The target is a GRAM domain-containing protein from Candidatus Lokiarchaeota archaeon.

Target sequence: MVKLFGKKIRRILEKFNEGDIILVSKWANFFGQKSKGSKQVRGNGVLVLTKEELFFQMFLPKRILKVSINDIIDVKKESHHLRKTKYIDLLKVEFIIENGEEDSVAWWVKKLEDWITKIDVLIK

Starting nanobody, numbered sequentially rather than by an antibody scheme: EVQLVESGGGLVQAGGSLRLFCAASGFISSNDIMAWLRQAPGKRREWVALITSYGRLHYADSVKDRFTISRDNAKNTVSLQMNSLKPEDTAIYFCARRLESNVYLWGQGTQVTVSS

Predicted complex (target, then binder):
């Protein structure tokens, strides 16, 4: 999968100065944004953490989500029920949107604990 | 049980200033996320200002550079300094404390009226 999107991944990462990137997941699974409801487009993409923002770009269709670090109010692990007794742990980020309401987004990522730790340091 | 009580509201002429206070009856940690919201007649409640658990400040665009949220942990209070007030700022102002994800404790509110 990552090899099939190699050029797209490189183009996405070229948007950032290499020294500004704190973490990257070249294959993050987007589980949705709370405010967008159940009919939103979901899928895999690239997740990037910098000192200024958490950036996600979906592979297909192209969808970009940005969350400013300054808007993040919490980061946590969230257990997600897939089916029957199967659960997975997601990266959940809670933040304030423009109208002042609380919103959240969730991804599956490898090395989840690294993501939580690095984001927590930035929002402290 | 924590209760939030807002004060400092009143009538003020356009261009004037007011300072709102939010007192808590119980302990408020310096790590609590606190906010001010307002509701004008016939409108939805909207965010005005927020202070995060680590002291970062957020403001609605309509009040940015005019309002300042601050916290006094020793006095267990949160305040909102409102400068250059406009008639559009007329609303009931509420103090709020985030208890957990999407769960907030609200005060009863204090009325601010800005006349021309």
């Amino acid at each position: 999968m990552v090899k099939l999107f190699g050029k797209k991944i490189r183009r996405i990462l070229e948007k950032f100065n290499e020294g500004d990137i704190i973490l990257v997941s070249k294959w993050a699974n987007f589980f949705g944004q709370k405010s967008k409801g159940s009919k939103q487009v979901r899928g895999n993409g690239v997740l990037v953490l910098t000192k200024e923002e958490l950036f996600f770009q979906m592979f297909l269709p192209k969808r970009i989500l940005k969350v400013s670090i300054n808007d993040i109010i919490d980061v946590k692990k969230e257990s997600h029920h897939l089916r029957k007794t199967k659960y997975i742990d997601l990266l959940k980020v809670e933040f304030i949107i423009e109208n002042g309401e609380e919103d959240s987004v969730a991804w599956w990522v490898k090395k989840l604990e690294d993501w939580i730790t690095k984001i927590d340091v930035l929002i402290k | 049980e924590v209760q939030l009580v807002e004060s400092g509201g009143g009538l003020v002429q356009a261009g004037g200033s007011l300072r709102l206070f939010c007192a808590a009856s119980g302990f408020i940690s310096s790590n609590d996320i606190m906010a001010w919201l307002r509701q004008a007649p016939g409108k939805r409640r909207e965010w005005v200002a927020l202070i995060t658990s680590y002291g970062r400040l957020h403001y609605a665009d309509s009040v940015k550079d005019r309002f300042t949220i601050s916290r006094d942990n020793a006095k267990n209070t949160v305040s909102l300094q409102m400068n250059s007030l406009k008639p559009e700022d007329t609303a009931i102002y509420f103090c709020a404390r985030r208890l957990e994800s999407n769960v907030y404790l609200w005060g009863q509110g204090t009325q601010v009226t800005v006349s021309s």

Every structure and binding effect described here is a computed prediction, not a measurement.

## Mutant 1: Y104R

In the binder's CDR3, Y104 forms a hydrogen bond with target E102. With Y104R the design ranks lower, so the starting nanobody remains the running best. The mutant cannot be placed reliably on the target. Arginine can pair with glutamate, but opposite charge apparently does not replace what the tyrosine provides.

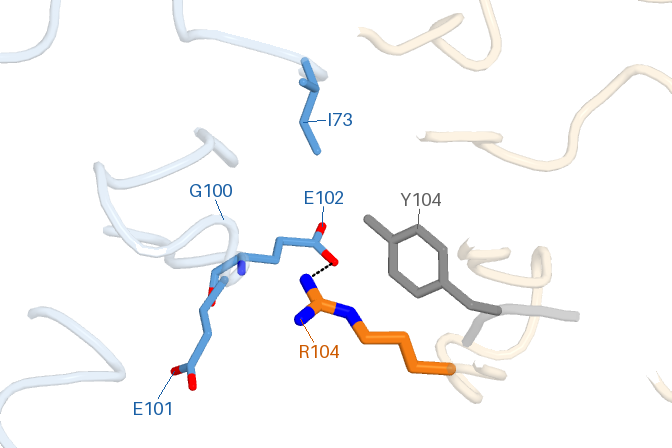
Y104R near target I73, G100, E101 and E102, with the old side chain in gray, the new one in orange and target residues in blue. The close-ups each come from a single predicted structure, whose polar contacts are dashed; the text follows the consensus of the predictions, so the two can differ.

## Mutant 2: Y104K

Y104K offers target E102 a flexible lysine in place of the same hydrogen-bonding tyrosine. The substitution is predicted to be harmful and is dropped. Again no dependable model of the complex emerges, which suggests that the ring or its hydroxyl matters more here than a positive charge.

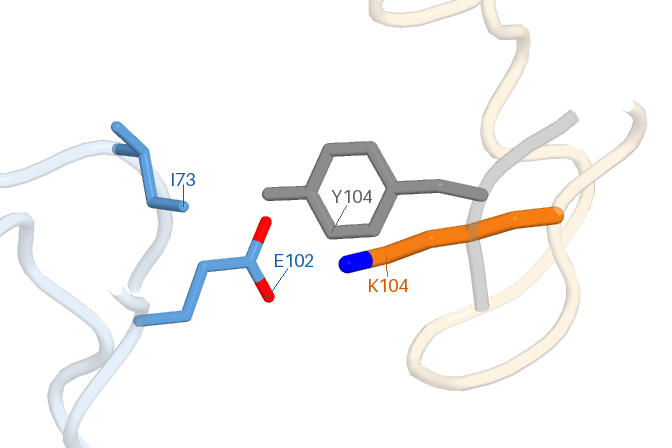
Y104K with target I73 and E102.

## Mutant 3: L50F

L50F enlarges a CDR2 side chain that rests against target I96. It is predicted to be harmless but brings no gain, and leucine stays. The ring lies against target I73 instead, while binder R98 comes near the like-charged target K76. Trading one hydrophobic contact for another probably changes little.

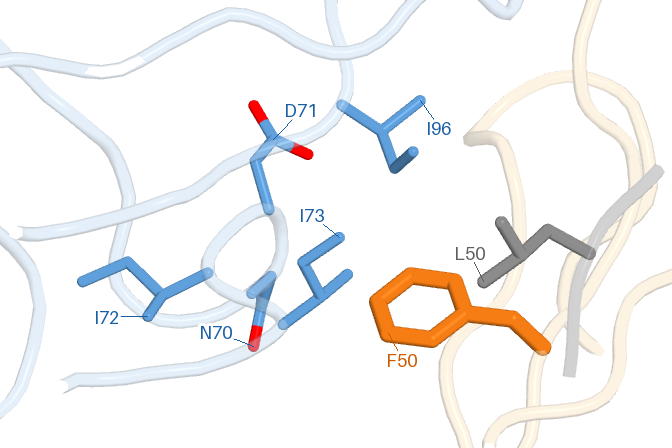
L50F with target N70, D71, I72, I73 and I96.

## Mutant 4: N102H

Binder N102, in CDR3, touches target E102 and hydrogen-bonds to it through its own backbone. The N102H mutant is predicted to bind better and becomes the running best.

Histidine keeps these contacts, reaches target K34, D103 and S104, and adds hydrogen bonds to E102 and S104. Elsewhere, binder W47 gains a hydrogen bond to the backbone of target E101, while binder R56 loses its bond to the backbone of target L122. In this pose, the larger polar ring seems to cover the patch more fully.

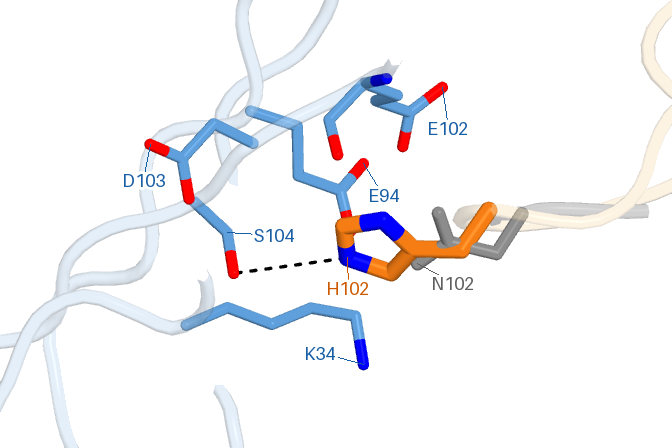
N102H among target K34, E94, E102, D103 and S104.

## Mutant 5: H58F and S101V

In CDR2, H58 hydrogen-bonds to the backbone of target N70 and touches D71 and I96. In CDR3, S101 hydrogen-bonds to target K76 and E94. Together, H58F and S101V are predicted to be advantageous, and both are carried forward.

The binder shifts on the target. F58 lies against target D71 and I73, while V101 meets target K34, E102 and D103 and bonds to E94 through its backbone. Binder I33 reaches target D74, and framework residues L37 and W47 lose contact with target G100. The new packing may outweigh the lost hydrogen bonds, but this mutant cannot separate the two substitutions.

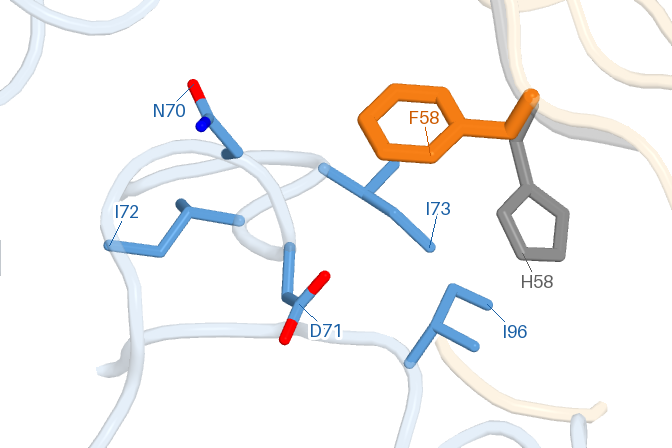
H58F near target N70, D71, I73 and I96, with the old binder laid onto the new pose.

## Mutant 6: R98K

R98, in CDR3, forms salt bridges with target E94 and E102 and leans on I73. R98K ranks worse than the running best and is discarded. Lysine keeps the salt bridges but loses I73, so arginine probably contributes packing surface as well as charge.

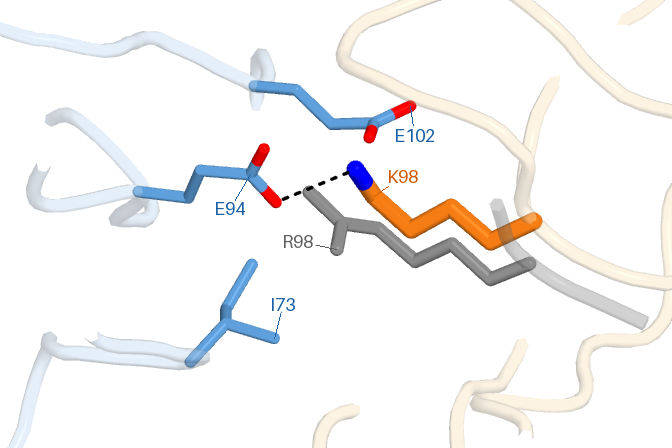
R98K with target I73, E94 and E102.

## Mutant 7: S53R

S53R puts a long, positive side chain at a CDR2 position where serine has no lasting contact with the target. The substitution is predicted to be helpful and joins the running best. R53 forms a salt bridge with target D74, and binder F58 gains contact with target I96. The likely benefit is that arginine reaches a carboxylate too distant for serine.

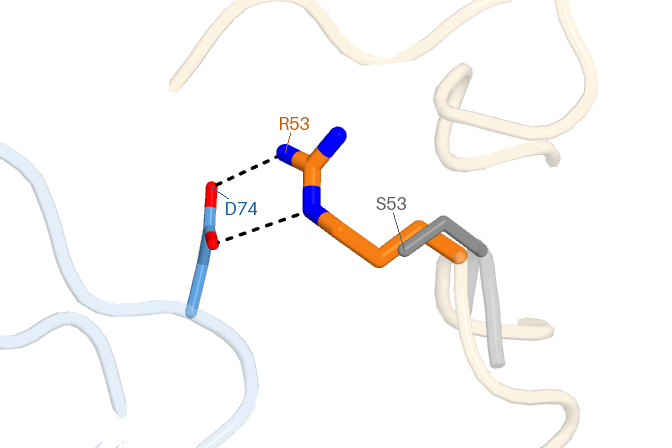
S53R with target D74.

## Mutant 8: Y54V and F58L

Y54V and F58L replace two CDR2 aromatics with smaller aliphatic residues. Y54 hydrogen-bonds to target D120 and lies against D120, I123 and K124, while F58 covers target D71, I73 and I96. The mutant ranks far lower, and neither substitution is kept.

V54 still touches target I123 and K124 but loses D120, and L58 retains only target I73. A new salt bridge from binder R53 to target D120 does not rescue the design. Reduced surface coverage is a plausible cause, though each position's share is unknown.

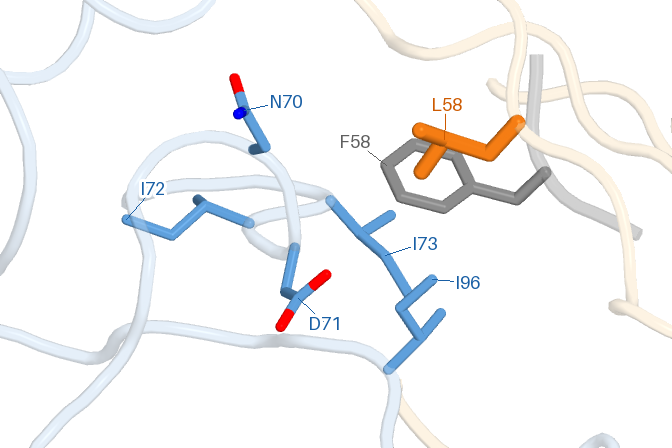
F58L with target N70, D71, I72, I73 and I96.

## Mutant 9: Y54E and Y104V

Y54E puts an acid where the CDR2 tyrosine meets target D120, I123 and K124, and Y104V removes the CDR3 ring that touches and hydrogen-bonds to target E102. The pair is predicted to be severely damaging and is rejected. The complex is too uncertain for new contacts to be read. Repulsion from target D120 and the loss of either ring could all contribute.

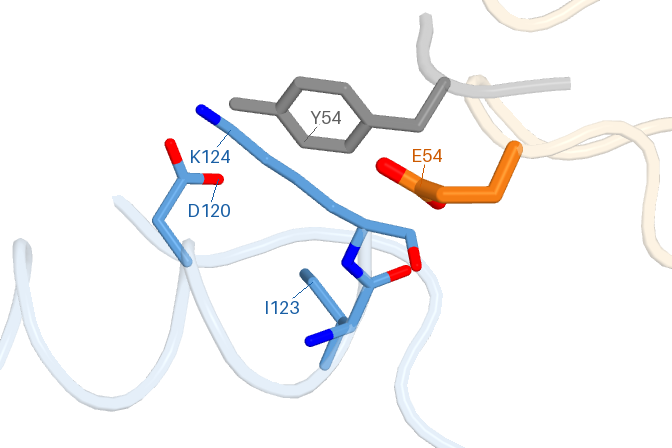
Y54E with target D120, I123 and K124.

## Mutant 10: L99I

L99I moves the branch point of a CDR3 residue whose backbone hydrogen-bonds to target K76. The mutant ranks about level with the running best, which is unchanged. Isoleucine makes the same bond, as might be expected of a contact that does not involve the side chain.

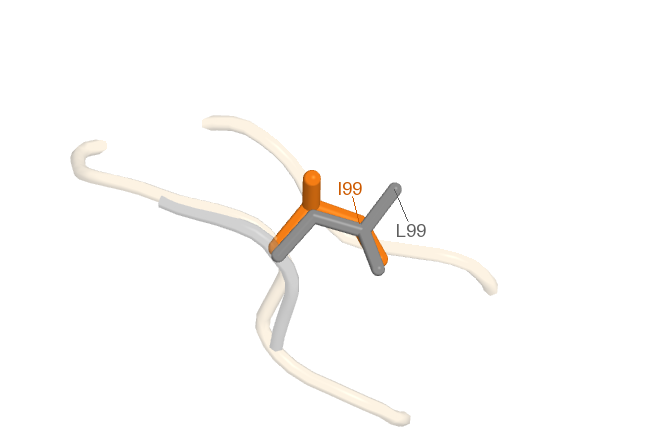
L99I, with no target residue close enough to be drawn.

## Mutant 11: F58H

F58H restores the original histidine where the CDR2 phenylalanine covers target D71, I73 and I96. This mutant is predicted to bind worse, so F58 stays. Histidine touches D71 and I96 but misses I73, and binder L99 loses its backbone bond to target K76. With position 58 changed alone, the result suggests that a nonpolar ring suits the isoleucine patch better than a polar one.

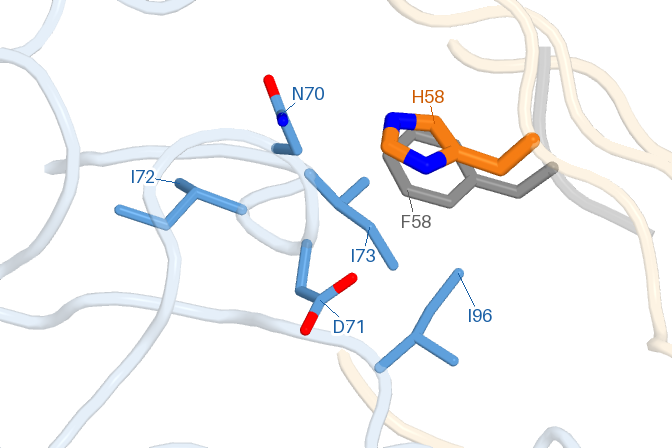
F58H with target N70, D71, I72, I73 and I96.

## Mutant 12: Y104L

Y104L places a hydrophobic leucine where the CDR3 tyrosine rests on target E102 and hydrogen-bonds to it. The design ranks far worse and is set aside. Leucine finds no stable partner, and binder R98 loses contact with target I73. Hydrophobicity alone appears insufficient here, and the tyrosine may also help hold CDR3 in place.

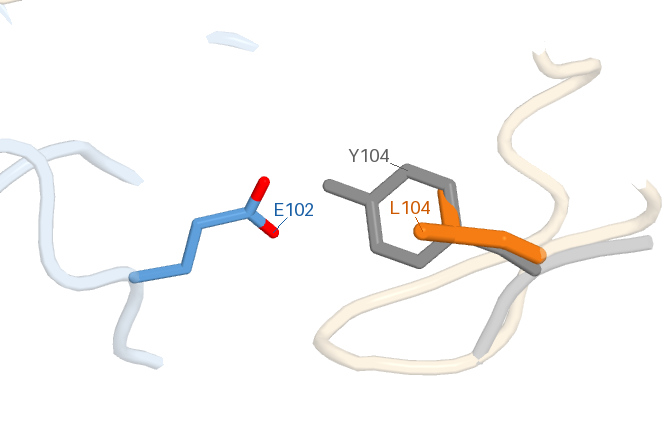
Y104L with target E102.

## Mutant 13: R56E

R56, in CDR2, lies against target I123 and hydrogen-bonds to its backbone. The charge reversal R56E is predicted to be harmful, and arginine is retained. Glutamate only grazes I123. It is shorter and cannot donate a hydrogen bond to a backbone carbonyl, which probably accounts for the loss.

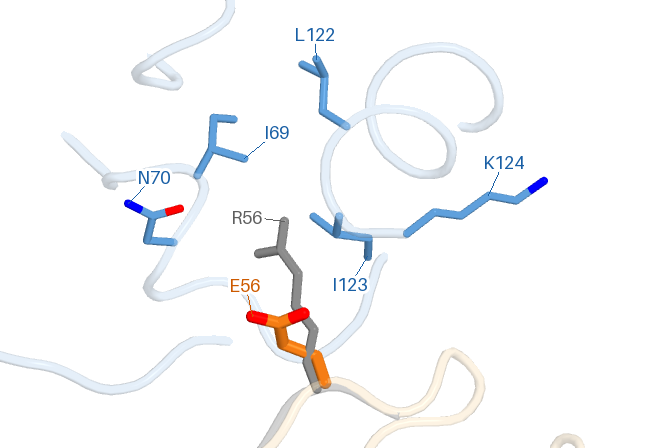
R56E with target I69, N70, L122, I123 and K124.

## Mutant 14: R53L and Y104T

R53L removes the CDR2 charge that pairs with target D74, while Y104T shortens the CDR3 residue bonded to target E102. The mutant is predicted to bind far worse, and the running best stands. No trustworthy arrangement of the two proteins is found. Threonine's hydroxyl may lack the reach of tyrosine's, but the missing salt bridge could matter too.

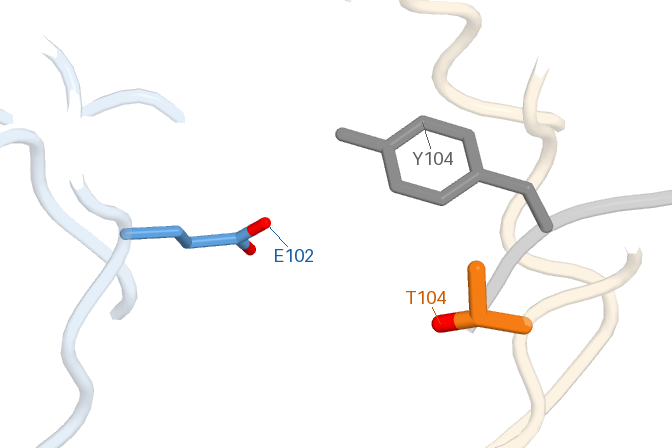
Y104T with target E102.

## Mutant 15: V101M

V101, in CDR3, nestles against target K34, E102 and D103, with its backbone bonded to E94. V101M ranks lower and is not adopted. Methionine extends the packing to target S104, but the bond to E94 disappears. Binder R98 also loses target I73, and binder L99 its bond to target K76. The longer side chain seems to gain surface at the expense of the loop's fit.

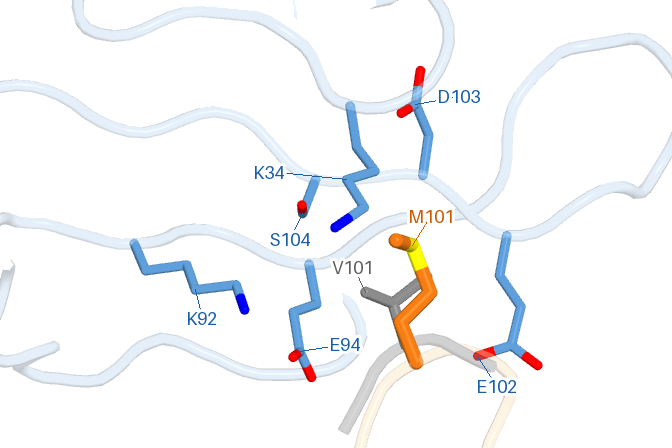
V101M among target K34, K92, E94, E102, D103 and S104.

## Mutant 16: L50V

In the running best, L50 of CDR2 touches target I73. Shortening it with L50V is predicted to be tolerated, with no advantage, so leucine remains. Valine only brushes I73, while binder R56 gains a hydrogen bond to the backbone of target I69. These changes may offset each other, or the leucine contact may be worth little.

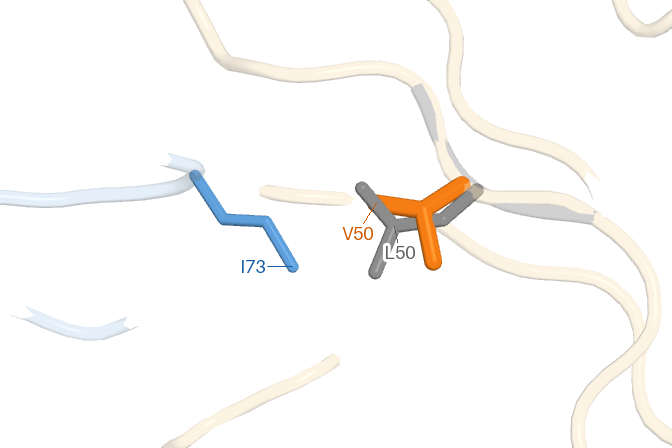
L50V with target I73.

## Mutant 17: L50I

L50I keeps the size of the leucine next to target I73 but alters its branching. The mutant ranks higher and becomes the running best.

I50 still touches I73, which binder I33 now reaches too. Binder R56 bonds to the backbone of target I69, and binder F58 loses target I96. Because the I69 bond also appears with valine, it is unlikely to explain the gain alone. Isoleucine's shape may improve the fit around I73, though the contacts do not settle this.

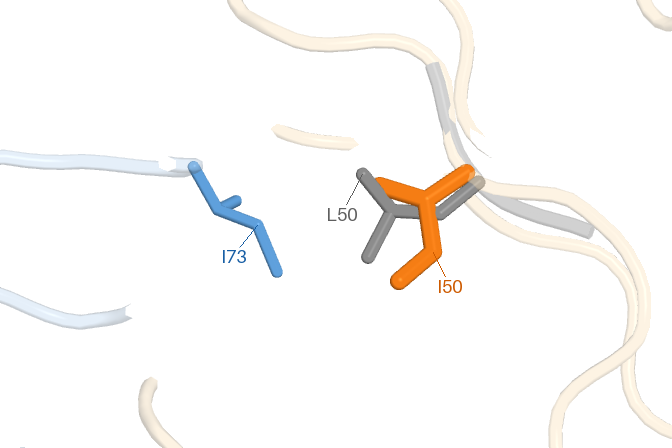
L50I with target I73.

## Mutant 18: H102N

H102N returns this CDR3 position to asparagine. By now the histidine touches only target E102, with a hydrogen bond to its backbone. The reversal ranks about the same, and histidine is kept. Asparagine also touches and bonds to E102, while binder V101 exchanges its backbone bond to target E94 for a packing contact. Histidine's earlier advantage may have depended on the wider contacts it made before the binder shifted.

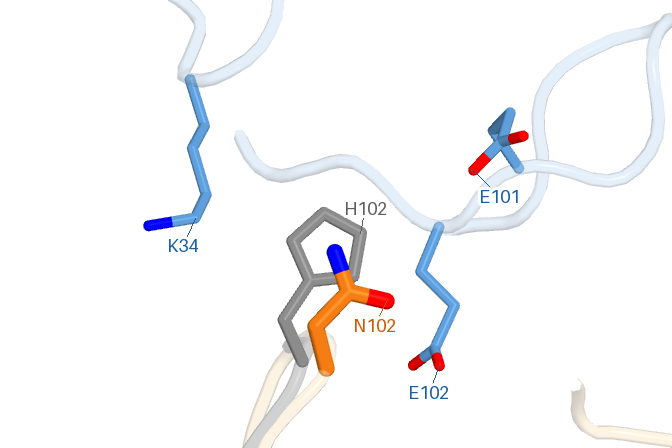
H102N with target K34, E101 and E102.

## The final design

The best design overall is mutant 17, which carries L50I, S53R, H58F, S101V and N102H. It ranks far higher than the starting nanobody, and its interface is modelled with confidence.

Final sequence: EVQLVESGGGLVQAGGSLRLFCAASGFISSNDIMAWLRQAPGKRREWVAIITRYGRLFYADSVKDRFTISRDNAKNTVSLQMNSLKPEDTAIYFCARRLEVHVYLWGQGTQVTVSS

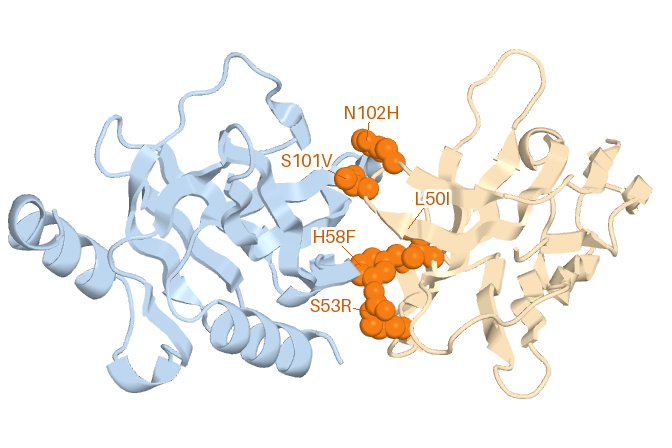
The whole final complex, with the target in pale blue, the binder in pale orange and side chains that differ from the start as orange spheres.

## What the target wants from a binder

The predictions favor a hydrophobic center around target I73, which is met by binder I33, I50, T52, F58 and R98, with framework W47 against target I96. Phenylalanine is preferred to histidine at 58. Position 50 accepts several hydrophobic sizes, and isoleucine ranks best among those tried.

Around this center, they favor long side chains that reach the target's acids. Binder R53 pairs with target D74, and binder R98 with target E94 and E102, where lysine serves less well. Binder R56 is preferred to glutamate beside the target's backbone. The most consistent preference is for binder Y104 against target E102, since every mutant that replaces it ranks lower. Binder Y54 against target D120 also looks worth keeping, although it is only ever changed alongside another residue.

Within CDR3, compact valine is favored over methionine at 101, probably because it preserves the loop's backbone bonds to target K76 and E94. Position 99 accepts leucine or isoleucine, and in the final design 102 accepts histidine or asparagine. The predictions argue against shrinking the interface aromatics, placing an acid at 56, lengthening 101, or trading Y104 for a positive charge merely because its partner is acidic.